Designing a minibinder against an HTH asnC-type domain-containing protein

A phenylalanine on a strand marks the binding site of this target, an HTH asnC-type domain-containing protein from Alphaproteobacteria. The site spans strands, loops and a neighboring helix, and the binder is a 72-residue minibinder with two helices. Every structure and outcome here is a computational prediction, and none comes from an assay.

Target sequence: MEIDDADRRILQVIQQKPDLTMRELGEQTGLSHTPCWRRLQRLQDAGILSEKRYLVDPEAVGFDIVVFCFVRIVEHRRERLQEFEKAVADVPEILQCYSLSGEHDYLLQVVSRSVRDYEATVKNALTELPNVRSISTSFTLKRVKASTYVPV

Starting binder: DDDVGDDEGLSFLEELKRDFQRIYQILNEIYEDLKKNPDDDDDDIEILKFLEKALRELEEVLAEFDRELKSQ

Each candidate applies one or more swaps to the working design, the best binder so far, and is compared with it. The starting binder is the first working design.

1. Is L16K+L58Q predicted to retain less affinity than the working design? Yes, far less. Binder Leu16, in the first helix, packs against target Val122, Lys123 and Ile135, while Leu58, in the second, meets target Val115. The candidate has no reliable pose, so its contacts are unknown. Polar side chains probably suit these greasy patches poorly, though the blame cannot be divided.

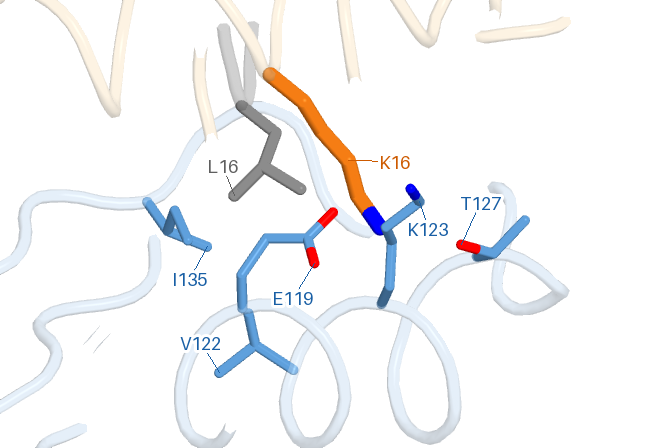
L16K, overlaid on the earlier pose near target Val122, Lys123 and Ile135, with the old side chain gray, the new one orange and target residues blue. The close-ups each come from a single predicted structure, whose polar contacts are dashed; the text counts only contacts that most of the models share.

2. Is modelled binding impaired by E32D? No, it is preserved. Binder position 32, in the first helix, has no lasting target contact with either acid. Binder Ile47 picks up target Leu141 to no evident benefit, and the swap is not kept.

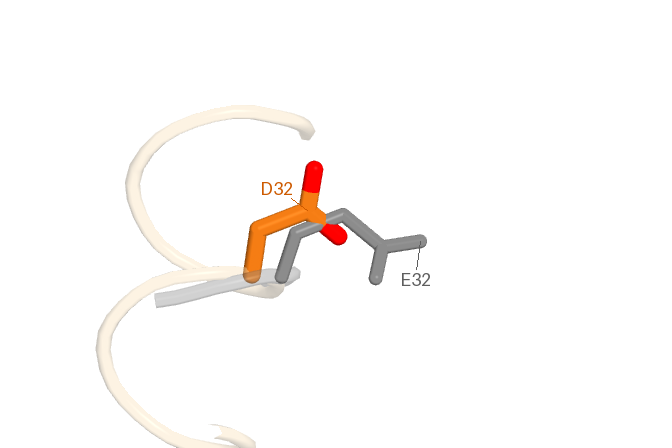
E32D, with no target residue close enough to draw.

3. Is F12R+E68D a stronger predicted binder? No, weaker. Binder Phe12 rests on target Leu126, Thr127 and Val132. Arginine hydrogen-bonds to the backbone of the last two but packs only against Thr127, and binder Leu16 and Asp19 lose their packing on target Ile135. Since binder Asp68 keeps the salt bridge to target Lys123, charge on a nonpolar patch is the likelier cause.

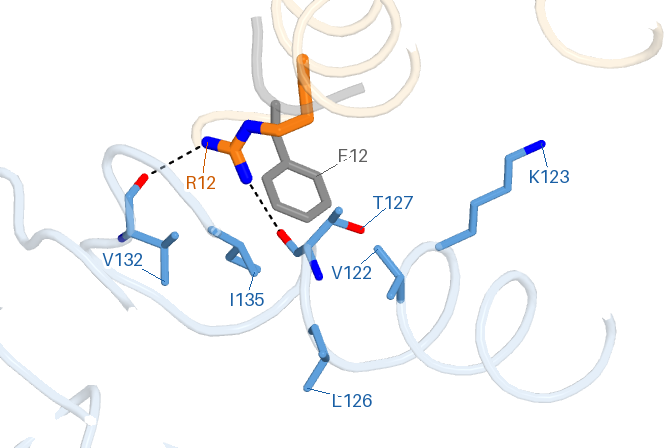
F12R beside target Leu126, Thr127 and Val132.

4. Is V61I expected to help, hurt or be neutral? It helps. In the binder's second helix, Val61 packs only against target Glu119, whereas isoleucine also reaches Val115 and Arg116. Binder Ile47 gains target Leu141 too. The extra carbon probably fills space against the target helix, and this candidate becomes the working design.

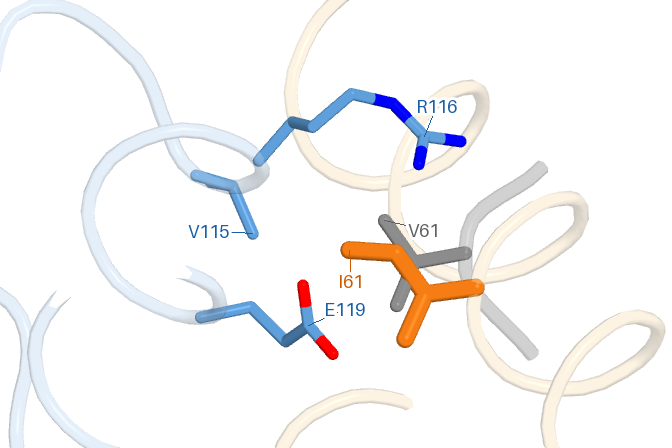
V61I beside target Val115, Arg116 and Glu119.

5. Does A54T+E60S hold the target more tightly in the model? Seemingly not; its grip loosens. Binder Ala54 only grazes target Val115, while threonine packs against Val115 and Phe139. Binder Ser60 replaces a salt bridge to target Arg116 with a hydrogen bond, and several packing contacts fade, including binder Ile61 against target Glu119. A hydroxyl in a nonpolar spot may be costly, but neither swap is tested alone.

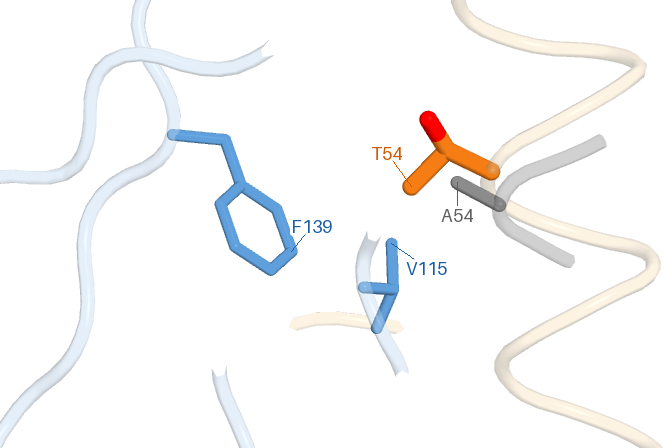
A54T beside target Val115 and Phe139.

6. Would I23G+I61N+E64D be expected to bind less well? Yes, much less well. Glycine removes binder Ile23's packing on target Thr137 and Phe139 and may destabilize the first helix. Binder Asn61 trades packing on target Val115 and Arg116 for hydrogen bonds. Binder Asp64 still pairs with Arg116 but lies near the like charge of target Glu119. Any of the three could contribute.

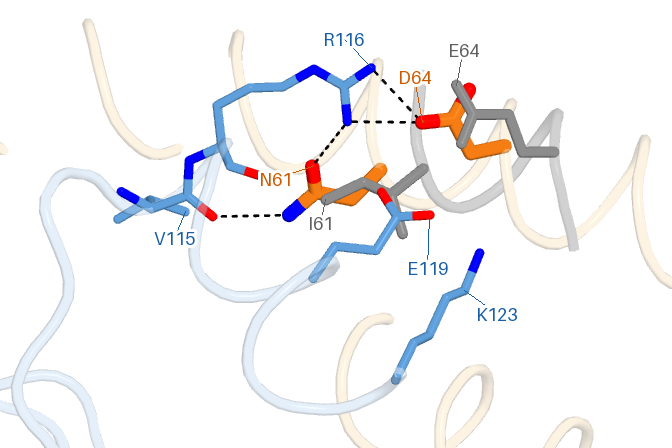
I61N+E64D among target Val115, Arg116, Glu119 and Lys123.

7. Is E15M+F65Y predicted to retain less affinity? No, it holds more. Binder Met15 keeps glutamate's contact with target Ser134 and adds Val132. Binder Phe65 only skims the target helix, whereas tyrosine packs against and hydrogen-bonds to target Glu119. Either gain could offset the lost salt bridge between binder Glu68 and target Lys123. Both swaps enter the working design.

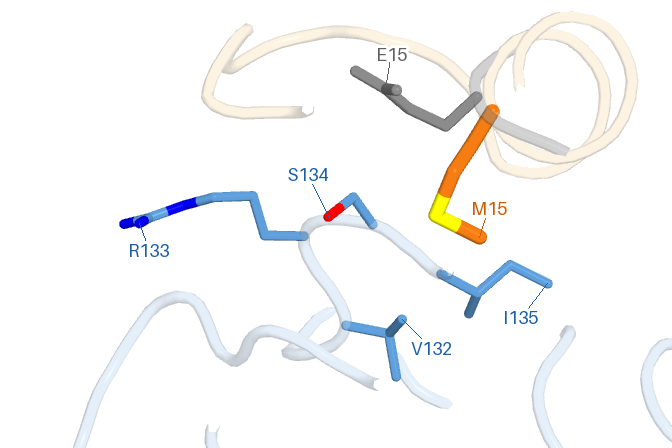
E15M beside target Val132, Arg133, Ser134 and Ile135.

8. Does L55M impair computed binding? No, it is preserved. Neither side chain at binder position 55, in the second helix, makes steady contact with the target. The working design keeps leucine.

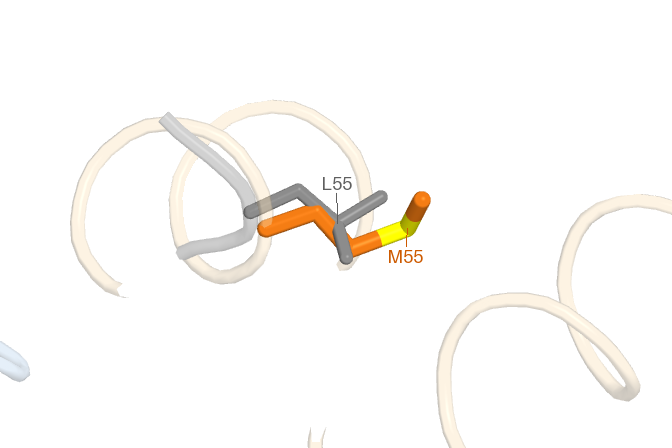
L55M, with no target residue within drawing range.

9. Is F12L a stronger predicted binder? No, equivalent. Binder Phe12 now touches target Lys123, Leu126 and Thr127, and leucine keeps only Leu126. Binder Leu16 also loses target Ile135. A smaller nonpolar side chain apparently suffices here, but the working design is unchanged.

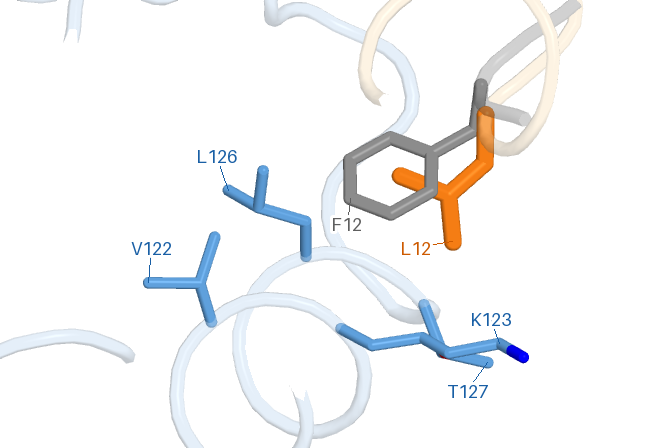
F12L beside target Lys123, Leu126 and Thr127.

10. How does D19L rate for predicted binding: helpful, harmful or neutral? Harmful. Binder Asp19 lies against target Ile135, Ser136 and Thr137, hydrogen-bonding to both the backbone and side chain of Thr137. Leucine cannot make those bonds and packs on target Val122 instead, while binder Met15 loses target Val132 and Ser134. The aspartate probably anchors the first helix to the strand.

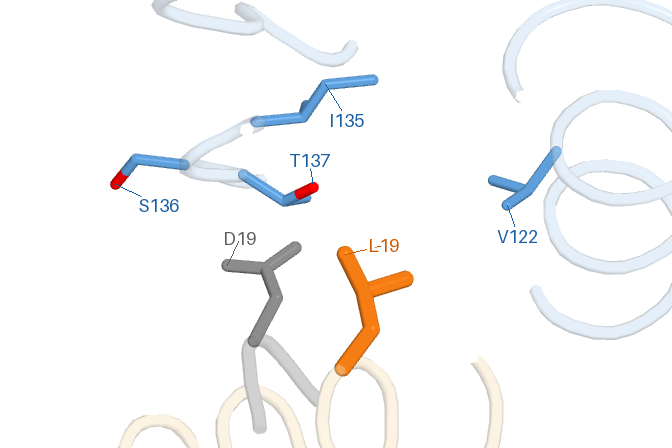
D19L beside target Val122, Ile135, Ser136 and Thr137.

11. Does I23A+A54V+E60G grip the target more tightly in the model? Seemingly not; its grip stays similar. Binder Ala23 largely gives up isoleucine's contact with target Phe139, while Val54 gains packing on target Val115 and Phe139. Binder Gly60 loses the salt bridge to target Arg116, so that bridge alone is unlikely to explain candidate 5. Gains and losses may cancel, and the candidate is set aside.

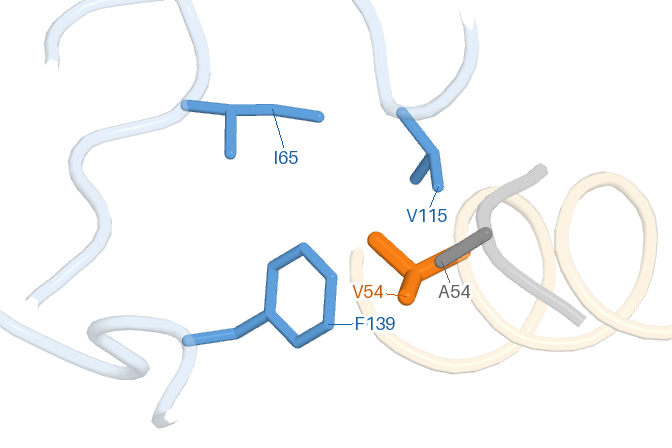
A54V beside target Ile65, Val115 and Phe139.

12. Would D2N+G5A be expected to bind less well? No, about as well. Both positions lie in the binder's opening loop and have no settled target contact before or after. Neither swap is adopted.

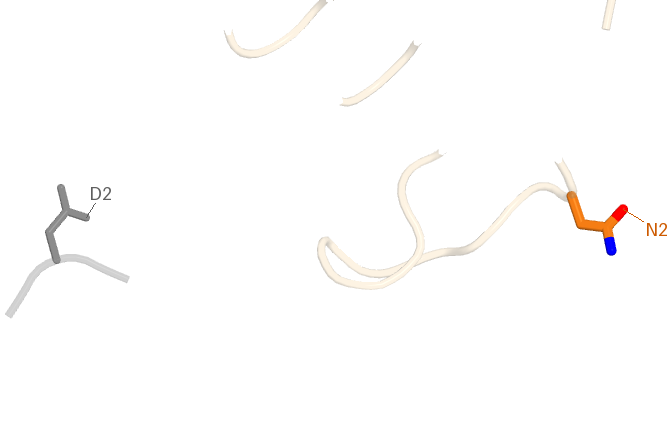
D2N, with the old binder overlaid on the new pose and no target residue near enough to draw.

13. Does F12Y+L13N retain less predicted affinity? Yes, it retains less. Binder Tyr12 keeps target Thr127 but leaves Lys123 and Leu126 for Leu129 and Pro130, hydrogen-bonding to the Leu129 backbone. Binder position 13 only brushes target Lys123 either way. The hydroxyl may draw the ring off its patch, or asparagine may weaken the binder's helix.

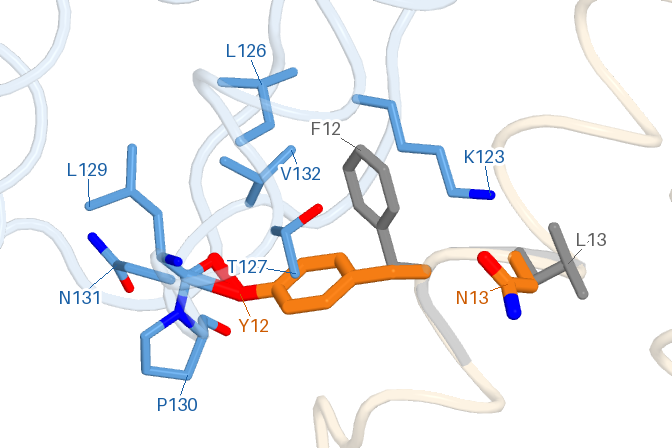
F12Y+L13N near target Lys123, Leu126, Thr127, Leu129 and Pro130.

14. Is modelled binding impaired by V4Y+F50V? Yes, it is impaired. Binder Phe50, in the second helix, packs against target Ile65, Phe139 and Leu141, and valine loses all three. Position 4, in the binder's loop, has no steady contact either way, so the missing ring is the likelier cause.

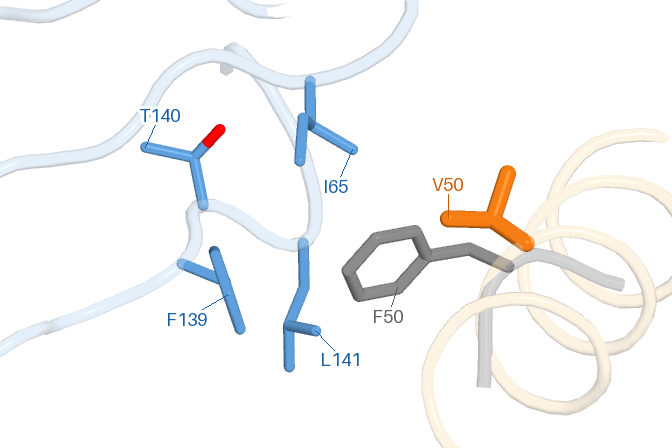
F50V beside target Ile65, Phe139 and Leu141.

15. Is D1S+F12L+I23A a stronger predicted binder? Yes, stronger. Binder position 1 stays free of the target, Leu12 keeps target Leu126 and Thr127 but loses Lys123, and Ala23 only grazes target Thr137 and Phe139. The contacts do not explain the gain. F12L alone was neutral and I23A appeared in a neutral candidate, so no single swap earns the credit. All three join the working design.

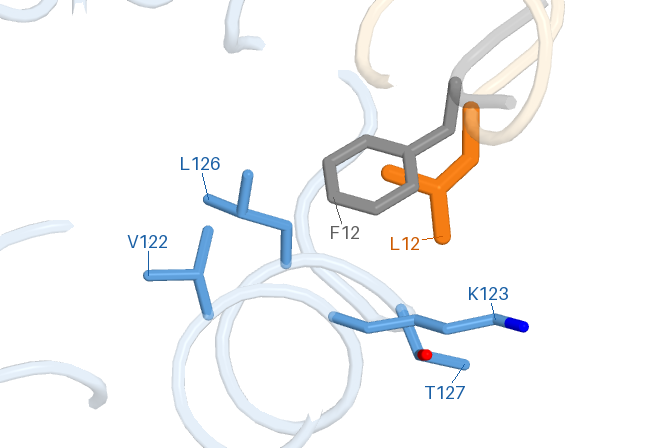
F12L beside target Val122, Lys123, Leu126 and Thr127.

16. Is I30T expected to help, hurt or be neutral? It is neutral. Binder Ile30 packs on target Leu141, which threonine hardly reaches. Binder Ile47 and Phe50 also cover that leucine, perhaps making the contact dispensable. Isoleucine stays.

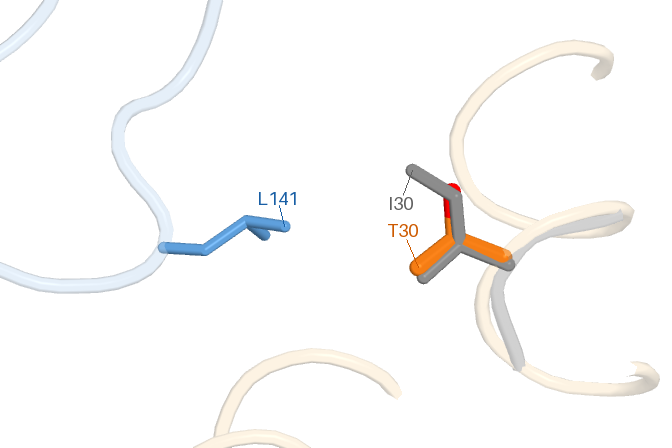
I30T beside target Leu141.

17. Does D3E+D6R+R22N hold on more tightly in the model? Seemingly not; its grip is much the same. In the binder's loop, position 3 stays unengaged, and position 6 goes from skimming target Arg72 and Arg133 to skimming Pro130, Val132 and Arg133. Binder Asn22 loses arginine's hydrogen bonds to target Ser136 and the Thr137 backbone, which suggests they matter less than those of binder Asp19. The swaps are not kept.

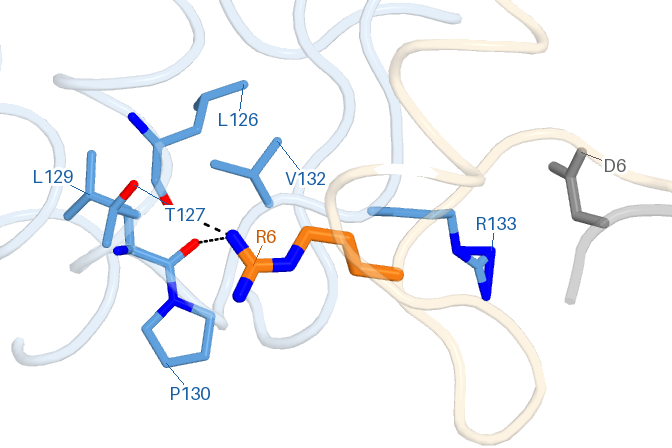
D6R near target Pro130, Val132 and Arg133, with the old binder overlaid on the new pose.

18. Would D7Q+E14L+D43E be expected to bind less well? No, about as well. Binder positions 7 and 14 make no steady target contact before or after. Binder Glu43 preserves aspartate's packing and salt bridge with target Lys142, so either acid seems to serve. The working design stands.

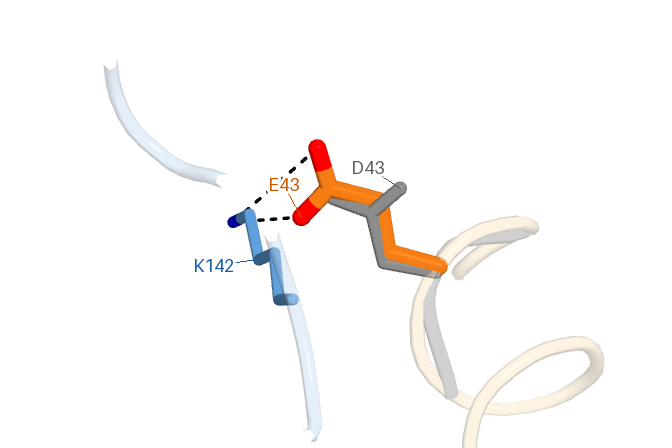
D43E beside target Lys142.

19. Does E32D, made in the current working design, retain less predicted affinity? No, it retains about the same. Binder position 32 again has no lasting contact. A new touch between binder Asp7 and target Arg133 brings no evident gain, and the swap is dropped.

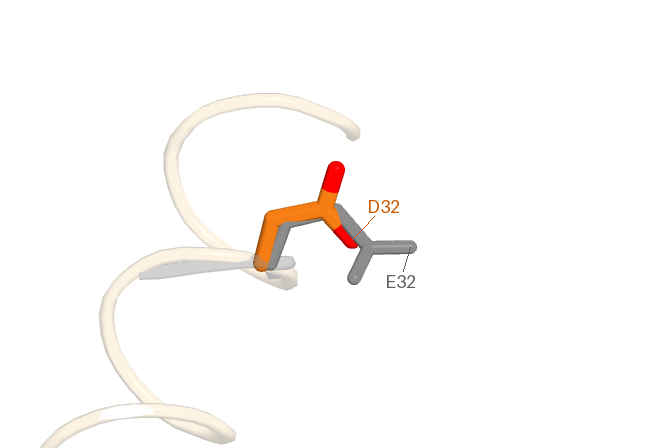
E32D, with no target residue near enough to show.

The best design overall is candidate 15, carrying D1S+F12L+E15M+I23A+V61I+F65Y. It is predicted to bind far better than the starting binder, with a confidently modelled interface.

Final binder: SDDVGDDEGLSLLEMLKRDFQRAYQILNEIYEDLKKNPDDDDDDIEILKFLEKALRELEEILAEYDRELKSQ

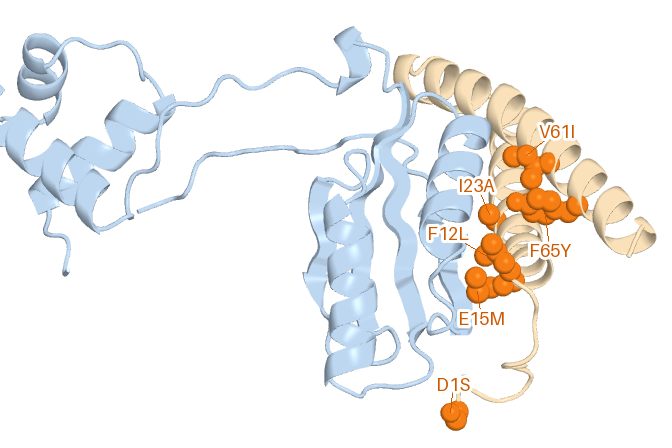
The final complex, with the target pale blue, the binder pale orange and side chains that differ from the start as orange spheres.

Against this target, the predictions favor nonpolar packing around a polar anchor. The anchor is binder Asp19, hydrogen-bonded to target Thr137. For packing, they favor phenylalanine at binder position 50 over target Ile65, Phe139 and Leu141, isoleucine at 61 against the target helix, and leucine or phenylalanine at 12 by target Leu126 and Thr127. Binder Leu16 and Leu58 are best left nonpolar, and Met15 with Tyr65 is favored as a pair.

Acids at binder positions 43, 60 and 64 complement target Lys142 and Arg116, though the one at 60 appears expendable. Alanine suffices at binder position 23, while 22, 30 and the opening loop look tolerant.

The predictions argue against replacing binder Asp19 with leucine. With less certainty, since those swaps came in combinations, they also disfavor shrinking binder Phe50, placing glycine at 23, and putting polar or charged side chains at 12, 16, 54, 58 or 61, even where these offer new hydrogen bonds.